# Nanobody recognition of a carboxymuconolactone decarboxylase-like domain

The surface covered by this nanobody (VHH) combined helices and loops, with acidic and basic side chains lying beside prolines, tyrosines and aliphatic residues. It belonged to a carboxymuconolactone decarboxylase-like domain-containing protein from a Nitrospinota bacterium.

Target sequence: MDSHIAAVMRMGIDEKGITELIGLADHVSGMNKVAFGLLLDEEDGDGAPLLPYPEESEIEPSVREMLSEVEEMESARLGRPGVPAYWRSLARNRHYFGSTWKKHRLMLDGGVLDPEAKAAVGLGVSATNGSRYFIRYFHAALVNIGWEPGRILEIFGVVDHYNSFNTLATGMQIESDIKP

Starting nanobody: QVQLQESGGGLVQAGGSLRLSCAASGGTISNYFLAWFRQAPGKAREFAAGIRRYSGTTDYEDSVKGRFTISRDNAKNTMYLQMNSLKPEDTAVYYCAAPSNLLFYTKYPDEPFAYWGKGTQVTVSS

Predicted structure:
């Protein structure tokens, strides 16, 4: 049986795509760590993040302009309107927000990898790292592209191949918790 | 918890106009995307119009395009629906809605909205 990573690579990934895949995996791993630091995997009883979002007065005008772009591009990627909490949480720090958003656009919206491959890699990396927030994020992106649950489960099978059953069980636990 | 309150409904003749307002207060949610839904007697609740917070991009259900205009005033935390050229089939209870702080949305018609107003009746007579 071919690995599920090999199945993703058969989606048209060449040597240039492998280099992009490494860069994307690095970017997603960094986002997973930042999301942990922002406590985005932890919610109170009504689904709000434990760290408050910045007030509108704390958001510099240049960040507000970028939030307009974030809202449009992330809404298209995720199939629903809105600004993901990750970006909203970062909006009080102009320099980090700006550099991180630029990198995100370059990694997710450019290069030779198609959006399907990028979302699949993002899900696999996030599942490996146990980032519930970004598992939900990339799962939503794959659903928006039209992936069926069985195809999405192939990614978890690949992660399980490299990791213990505990990683797979954690990923499936998070998917069952997506529905409030 | 976020509270949404609609106002501006009423009885109007066909061809007339109404302006609905939705004021938001309280809670931990901020308004990424605000929407109007409507529910005609005996029918399922349906999306009518929505507006994005930062870009201002608007979305309309086909049957109201060109007749309804959604807007928002972020300083007043209020959303508006200007309804022109009203038809009897626009008769419905109109609800404003806002999504939860949940960050993941699906393409399929799962309920993405956690906060709803109590609704305001719009009745369009012949």
């Amino acid at each position: 049986m071919d690995s599920h990573i090999a199945a993703v690579m058969r989606m048209g990934i060449d040597e240039k795509g492998i280099t992009e895949l490494i860069g994307l995996a690095d970017h997603v791993s960094g986002m997973n760590k930042v999301a942990f630091g922002l406590l985005l995997d932890e919610e109170d009883g009504d689904g709000a993040p434990l760290l408050p979002y910045p007030e509108e007065s704390e958001i510099e005008p240049s960040v507000r302009e970028m939030l307009s772009e974030v809202e449009e591009m992330e809404s298209a990627r995720l199939g629903r309107p809105g600004v993901p909490a990750y970006w909203r949480s970062l909006a009080r720090n102009r320099h980090y927000f700006g550099s991180t958003w630029k990198k995100h656009r370059l990694m997710l919206d450019g290069g030779v990898l198609d959006p399907e491959a990028k979302a699949a890699v993002g899900l696999g990396v996030s599942a490996t790292n146990g980032s519930r927030y970004f598992i939900r994020y990339f799962h939503a992106a794959l659903v928006n592209i039209g992936w069926e649950p069985g195809r999405i489960l192939e990614i978890f099978g690949v992660v399980d191949h490299y990791n213990s059953f505990n990683t797979l069980a954690t990923g499936m636990q998070i998917e069952s918790d997506i529905k409030p | 918890q976020v509270q949404l309150q609609e106002s501006g409904g009423g009885l109007v003749q066909a061809g007339g106009s109404l302006r609905l307002s939705c004021a938001a207060s309280g809670g931990t949610i901020s308004n990424y995307f605000l929407a109007w839904f409507r529910q005609a007697p005996g029918k399922a609740r349906e999306f009518a119009a929505g507006i994005r917070r930062y870009s201002g991009t608007t979305d309309y259900e086909d049957s109201v395009k060109g007749r309804f205009t959604i807007s928002r005033d972020n300083a007043k935390n209020t959303m508006y629906l200007q309804m022109n050229s009203l038809k009897p089939e626009d008769t419905a209870v109109y609800y404003c809605a806002a999504p939860s702080n949940l960050l993941f949305y699906t393409k399929y018609p799962d309920e993405p909205f956690a906060y709803w107003g109590k609704g305001t009746q719009v009745t369009v007579s012949s």

All structures and binding effects were model predictions, and experiments might show otherwise. Each variant was built on and compared with the working design, the best so far. Mutated residues belong to the nanobody, and the residues they contact belong to the target. Numbering is sequential along each chain and follows no antibody scheme.

## 1. Tyr32→Ile and Thr57→Leu

Tyr32 in CDR1 lay against the target's Arg88, and Thr57 in CDR2 hydrogen-bonded to Glu72. The variant's affinity was estimated to be far lower than the starting design's. No reliable binding geometry emerged. Leucine cannot replace threonine's hydroxyl, a plausible cost, although Ile32 may have contributed.

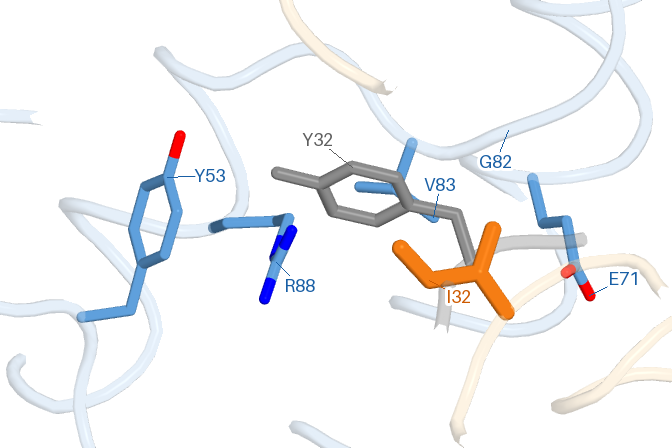
Tyr32→Ile near the target's Val83 and Arg88, with the old side chain gray, the new one orange and target residues blue. Dashes in these pictures mark polar contacts in a single prediction; some don't hold up in repeat predictions, and the text doesn't count them.

## 2. Tyr54→Asn and Asp110→Trp

Tyr54 in CDR2 rested on Leu67, Ser68, Glu71 and Val83 and hydrogen-bonded to Glu56, while the backbone of Asp110 in CDR3 bonded to Arg80. Predicted binding after these mutations was much worse. The complex could not be modelled with confidence. Asparagine was probably too small to cover the ring's footprint, and tryptophan may have crowded CDR3.

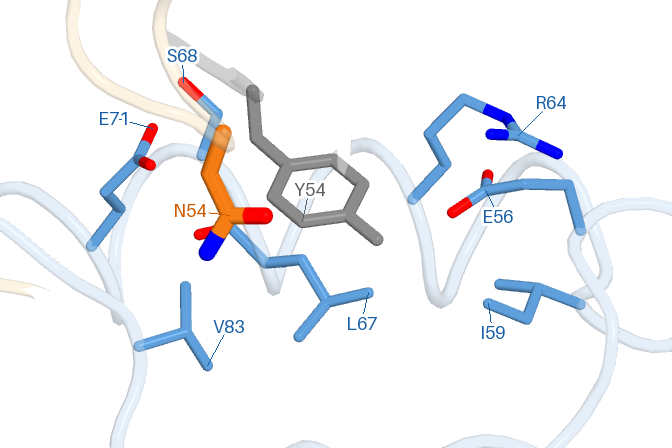
Tyr54→Asn, overlaid on the earlier pose, with the target's Glu56, Leu67 and Val83.

## 3. Tyr32→Arg, Ser55→Lys and Phe104→His

Besides Tyr32 at Arg88, this variant altered Ser55, which hydrogen-bonded to Glu71 and Glu72, and Phe104, which lay against Tyr133, Arg136, Tyr137 and Ala140. Taken together, the mutations appeared to disfavor modelled binding strongly. Their contacts remained unresolved. Charge repulsion from Arg88, crowding at position 55 and a more polar ring at 104 were all possible causes.

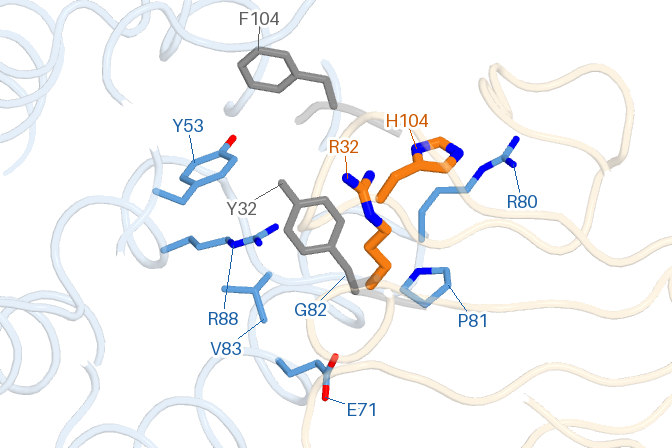
Phe104→His and Tyr32→Arg, overlaid on the earlier pose, with the target's Arg80, Val83 and Arg88.

## 4. Ser30→Asn and Arg52→Lys

Ser30 in CDR1 had no regular partner, whereas Arg52 in CDR2 lay along Glu71 and formed a salt bridge with Glu72. The prediction for this pair was a large loss, with no dependable pose. Lysine kept the charge, so arginine's flat guanidinium group may have mattered, though Asn30 could not be excluded.

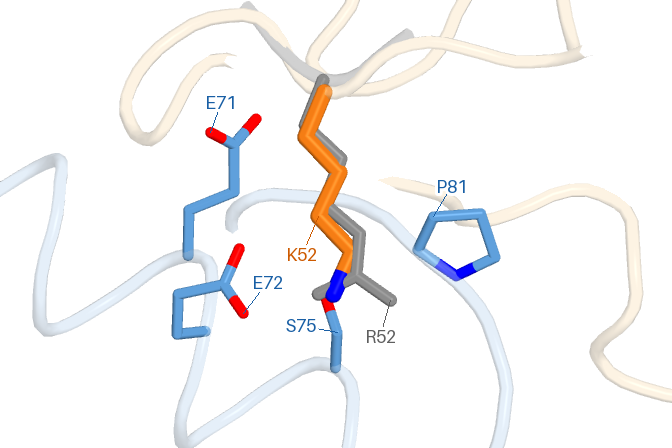
Arg52→Lys, overlaid on the earlier pose, with the target's Glu71 and Glu72.

## 5. Tyr32→Lys, Tyr54→Lys and Phe104→Pro

These three rings rested on Arg88, the Leu67 patch and the Tyr133 patch, respectively. With the mutations applied, binding was expected to fall steeply. The nanobody's placement became uncertain, perhaps because so much aromatic surface was removed at once and proline constrained the CDR3 backbone.

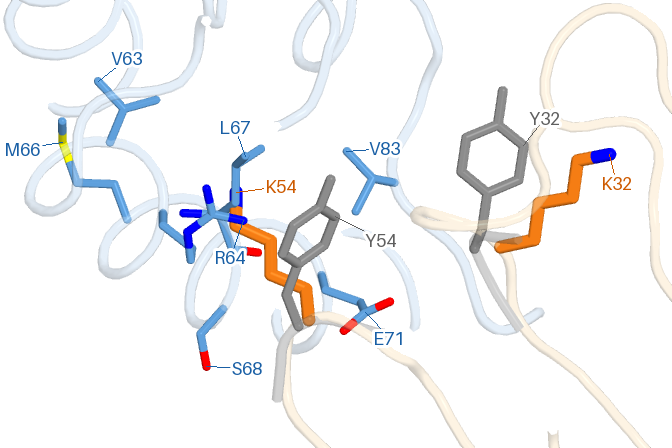
Tyr54→Lys and Tyr32→Lys, overlaid on the earlier pose, with the target's Arg64, Leu67 and Glu71.

## 6. Tyr108→Val and Tyr115→Glu

Neither CDR3 tyrosine made lasting contact with the target. The variant's affinity was estimated to be lower than the working design's, and its pose was unreliable. The contacts offered no explanation, although the rings may have supported the loop's shape.

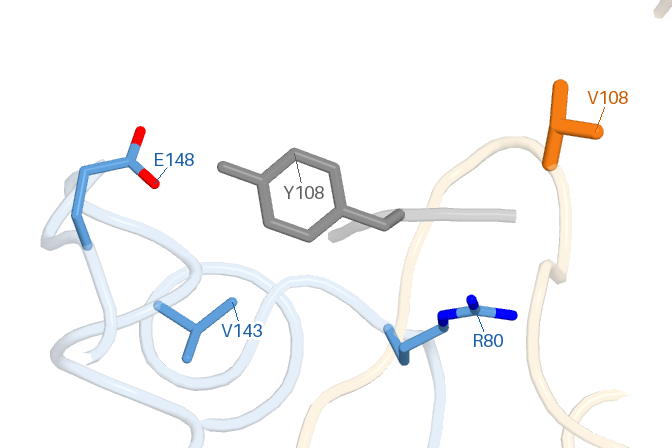
Tyr108→Val, overlaid on the earlier pose, with the target's Arg80, Val143 and Glu148.

## 7. Tyr32→Thr and Leu103→Asn

Tyr32 leaned on Arg88, and Leu103 in CDR3 on Pro84 and Tyr133. Predicted binding after these mutations was better, and the variant became the working design.

Thr32 kept the Arg88 contact, reached Val83 and hydrogen-bonded to its backbone, while Asn103 had no consistent partner. A short hydroxyl-bearing side chain may have suited this backbone in a way that isoleucine, arginine and lysine could not, but neither mutation was tested alone.

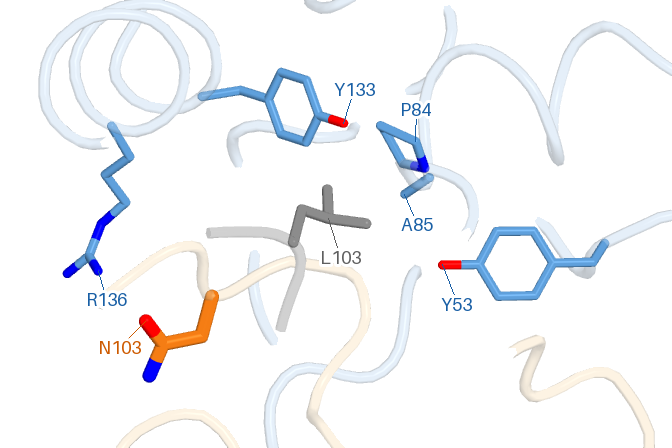
Leu103→Asn with the target's Pro84, Ala85 and Tyr133.

## 8. Thr28→Ser, Asn101→His and Tyr115→Lys

In the new working design, Thr28 in CDR1 had no stable contact, Asn101 in CDR3 touched the target's Tyr53 and bonded to Arg88, and Tyr115 bonded to the backbone of Asp46. Together, the mutations appeared about neutral for modelled binding and were not retained.

The pose shifted. His101 spread across Gly47, Ala48, Pro49 and Tyr53, with hydrogen bonds to Tyr53 and the Gly47 backbone, and the nanobody's Ile29 reached Ile59 and Arg88. Lys115 lost Asp46, which may have offset these additions.

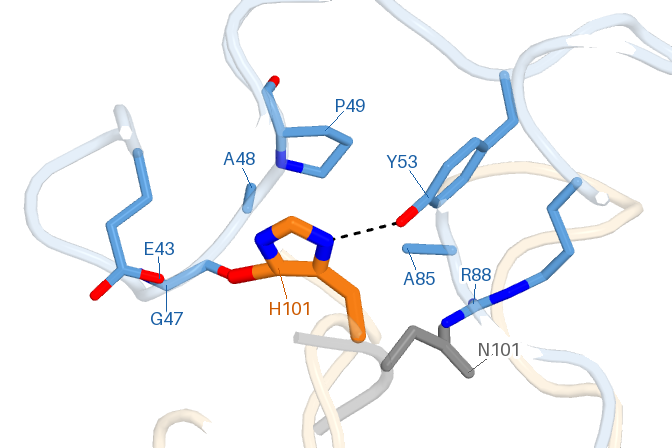
Asn101→His with the target's Gly47, Pro49, Tyr53 and Arg88.

## 9. Ser30→Arg, Ser55→Thr and Asn101→Met

Ser30, now through its backbone, and Asn101 both hydrogen-bonded to Arg88, while Ser55 engaged Glu71 and Glu72. The computed verdict was a large loss, without a credible pose. Arg30 may have been repelled by Arg88, threonine's methyl group may have crowded the glutamates, and methionine lacked asparagine's polar amide.

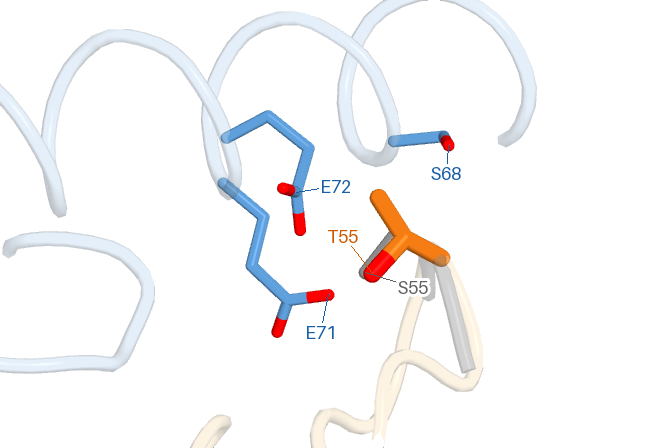
Ser55→Thr, overlaid on the earlier pose, with the target's Ser68, Glu71 and Glu72.

## 10. Asn101→His and Thr106→Trp

Asn101 contacted the target's Tyr53 and Arg88, while Thr106 in CDR3 only grazed Arg80 and Ala140. With both mutations applied, binding was expected to go down. Trp106 settled against Arg80 and Pro81, but His101 touched only Pro49. The bulky indole may have displaced CDR3, denying histidine the hydrogen bonds it made in variant 8.

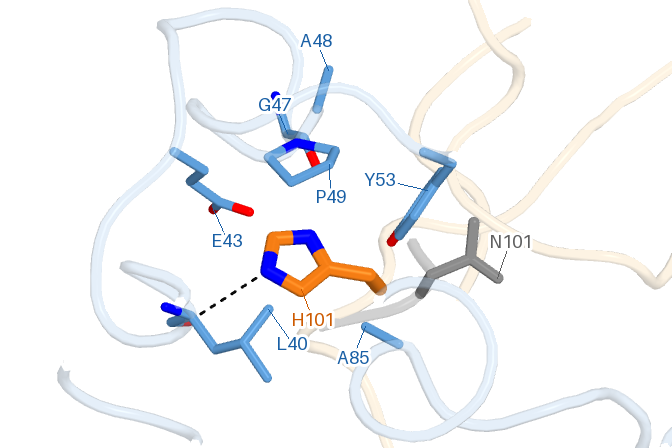
Asn101→His with the target's Gly47, Pro49 and Tyr53.

## 11. Asn31→Val and Leu102→Phe

Asn31 in CDR1 brushed Arg88, and Leu102 in CDR3 sat against Glu43, Gly47 and Tyr133. The variant's affinity was estimated to be far below the working design's. No convincing complex emerged. Phenylalanine may have fitted the leucine site poorly, or valine may have disturbed CDR1.

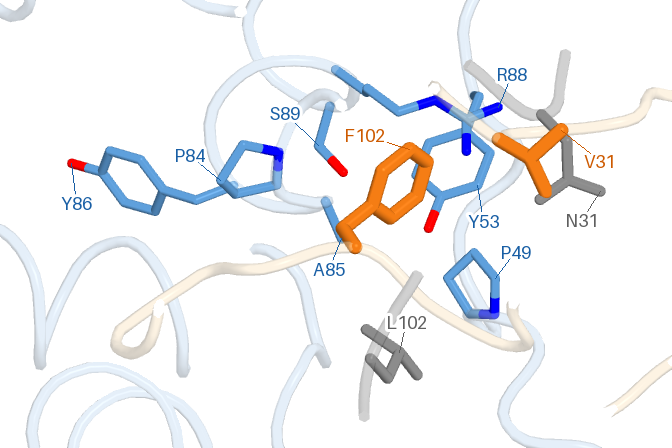
Leu102→Phe and Asn31→Val, overlaid on the earlier pose, with the target's Pro49, Tyr53 and Arg88.

## 12. Thr28→Ser, Phe33→Tyr and Asn101→His

Thr28 had no regular partner, Phe33 in CDR1 rested on Pro81, and Asn101 met the target's Tyr53 and Arg88. Predicted binding after these mutations was better, and all three entered the working design.

Ser28 remained unengaged, and Tyr33 kept Pro81. His101 again covered Gly47 to Pro49 and Tyr53, hydrogen-bonding to Tyr53 and the Gly47 backbone, while the nanobody's Pro109 gained a backbone bond to Arg80. A polar ring plausibly suited this loop, but histidine's contribution was not isolated. The advantage over variant 8 could have come from adding Tyr33, keeping Tyr115, or both.

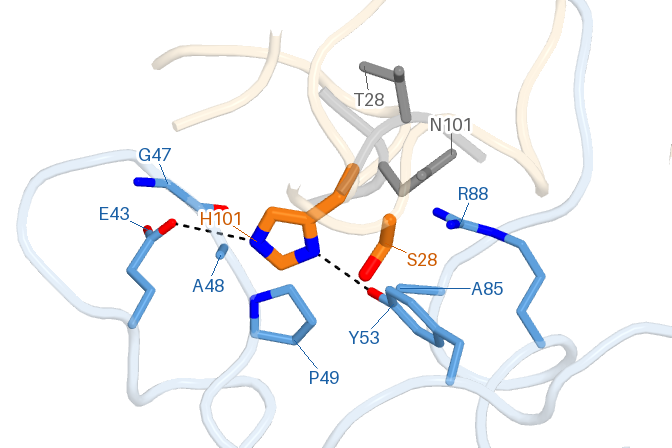
Asn101→His and Thr28→Ser with the target's Gly47, Ala48, Pro49 and Tyr53.

## 13. Tyr33→Met, Tyr54→Asp and Asn103→Tyr

Tyr33 covered Pro81, Tyr54 spanned Arg64, Leu67, Ser68, Glu71 and Val83, and Asn103 now touched Gly82. Taken together, the mutations appeared to disfavor modelled binding heavily, leaving no trustworthy pose. Aspartate would have placed a negative charge near Glu71 while removing a broad contact, though either other mutation could have shared responsibility.

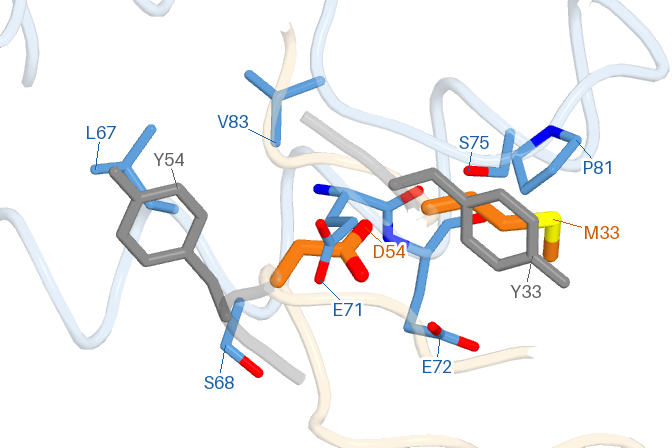
Tyr54→Asp and Tyr33→Met, overlaid on the earlier pose, with the target's Leu67, Glu71 and Pro81.

## 14. Tyr54→Trp, Leu102→Thr and Tyr105→Leu

Tyr54 occupied the Leu67 patch, Leu102 touched Tyr133, and Tyr105 in CDR3 skimmed Arg80. The prediction for this combination was a loss.

Trp54 kept tyrosine's contacts and added Ile59. Thr102 turned to Gly47 and Pro49, and Leu105 only grazed Arg136 and Ala140. Meanwhile, His101 lost its bond to the target's Tyr53, and Phe104 left Arg136 and Tyr137. The cost therefore seemed to lie mainly in CDR3.

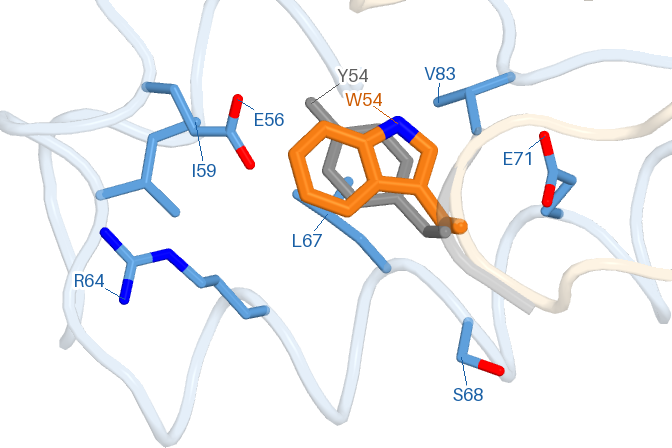
Tyr54→Trp with the target's Ile59, Arg64, Leu67 and Val83.

## 15. Tyr33→Trp and Asn103→Tyr

Tyr33 lay on Pro81 and Asn103 on Gly82. With these mutations applied, binding was expected to drop sharply. Trp33 kept Pro81, and Tyr103 reached Arg80, Gly82 and Val83, but His101 lost its bond to the target's Tyr53 and Leu102 left Tyr133. The larger rings may have pushed CDR3 out of position.

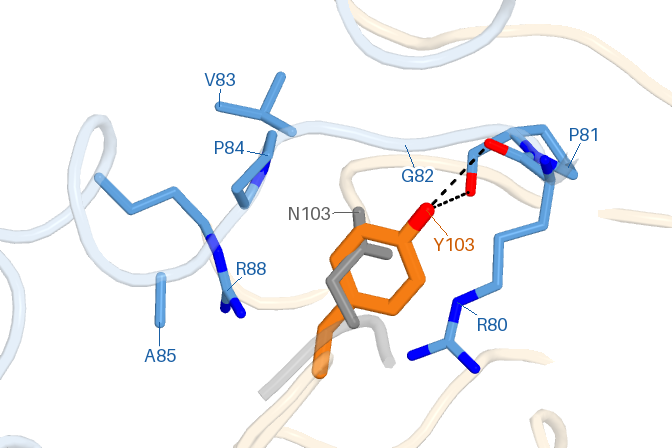
Asn103→Tyr with the target's Arg80, Gly82 and Val83.

## 16. Ser28→Thr and Arg52→Ala

Ser28 had no lasting contact, whereas Arg52 touched Glu71 and Pro81 and formed the salt bridge with Glu72. The variant's affinity was estimated to be far lower than the working design's.

Thr28 stayed unengaged, and Ala52 kept only Glu71. The nanobody's Ser55 and Thr57 also lost their bonds to Glu72, although Leu102 gained Glu43. Arginine's removal was the likelier cause, suggesting that it organized the polar network around Glu72.

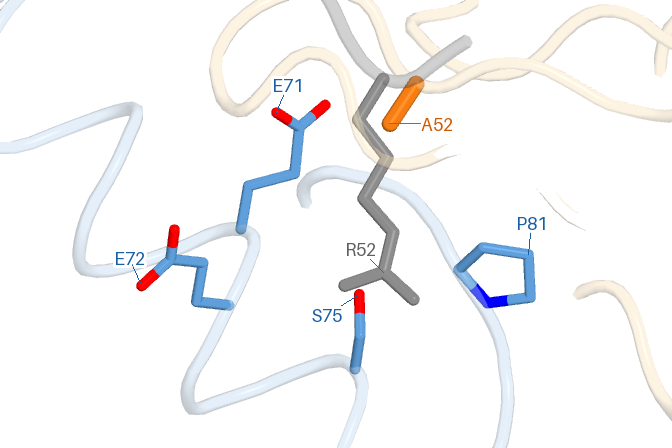
Arg52→Ala with the target's Glu71, Glu72 and Pro81.

## What the predictions favored

Variant 12 was the best overall, carrying Thr28→Ser, Tyr32→Thr, Phe33→Tyr, Asn101→His and Leu103→Asn. Its interface was modelled with confidence, and its predicted binding was far better than the starting design's.

Final nanobody: QVQLQESGGGLVQAGGSLRLSCAASGGSISNTYLAWFRQAPGKAREFAAGIRRYSGTTDYEDSVKGRFTISRDNAKNTMYLQMNSLKPEDTAVYYCAAPSHLNFYTKYPDEPFAYWGKGTQVTVSS

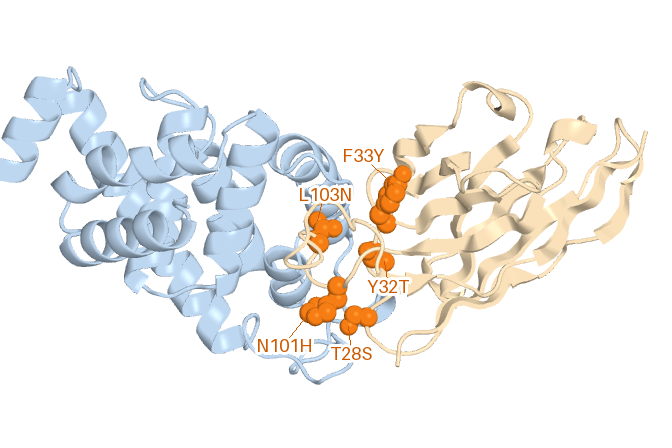
The final complex, with the target pale blue, the nanobody pale orange and side chains that differ from the start as orange spheres.

In CDR2, the predictions favored arginine at 52 and small hydroxyl side chains at 55 and 57 facing the target's Glu71 and Glu72. They also retained the nanobody's Arg53, paired with Glu56, and an aromatic ring at 54 over Leu67 and Val83. In CDR1, the preferred combination had threonine at 32 and tyrosine at 33, the latter on Pro81. In CDR3, it placed histidine at 101 against the Gly47 loop and the target's Tyr53, leucine at 102 on Tyr133, a compact asparagine at 103, and phenylalanine at 104 among Leu78, Tyr133, Arg136 and Tyr137.

Because mutations always came in groups, these preferences were inferences. The predictions argued against dismantling the Glu72 network, replacing the rings at 54 or 104 with polar or non-aromatic residues, and adding bulk at 103 or 106, where new contacts coincided with the loss of established ones.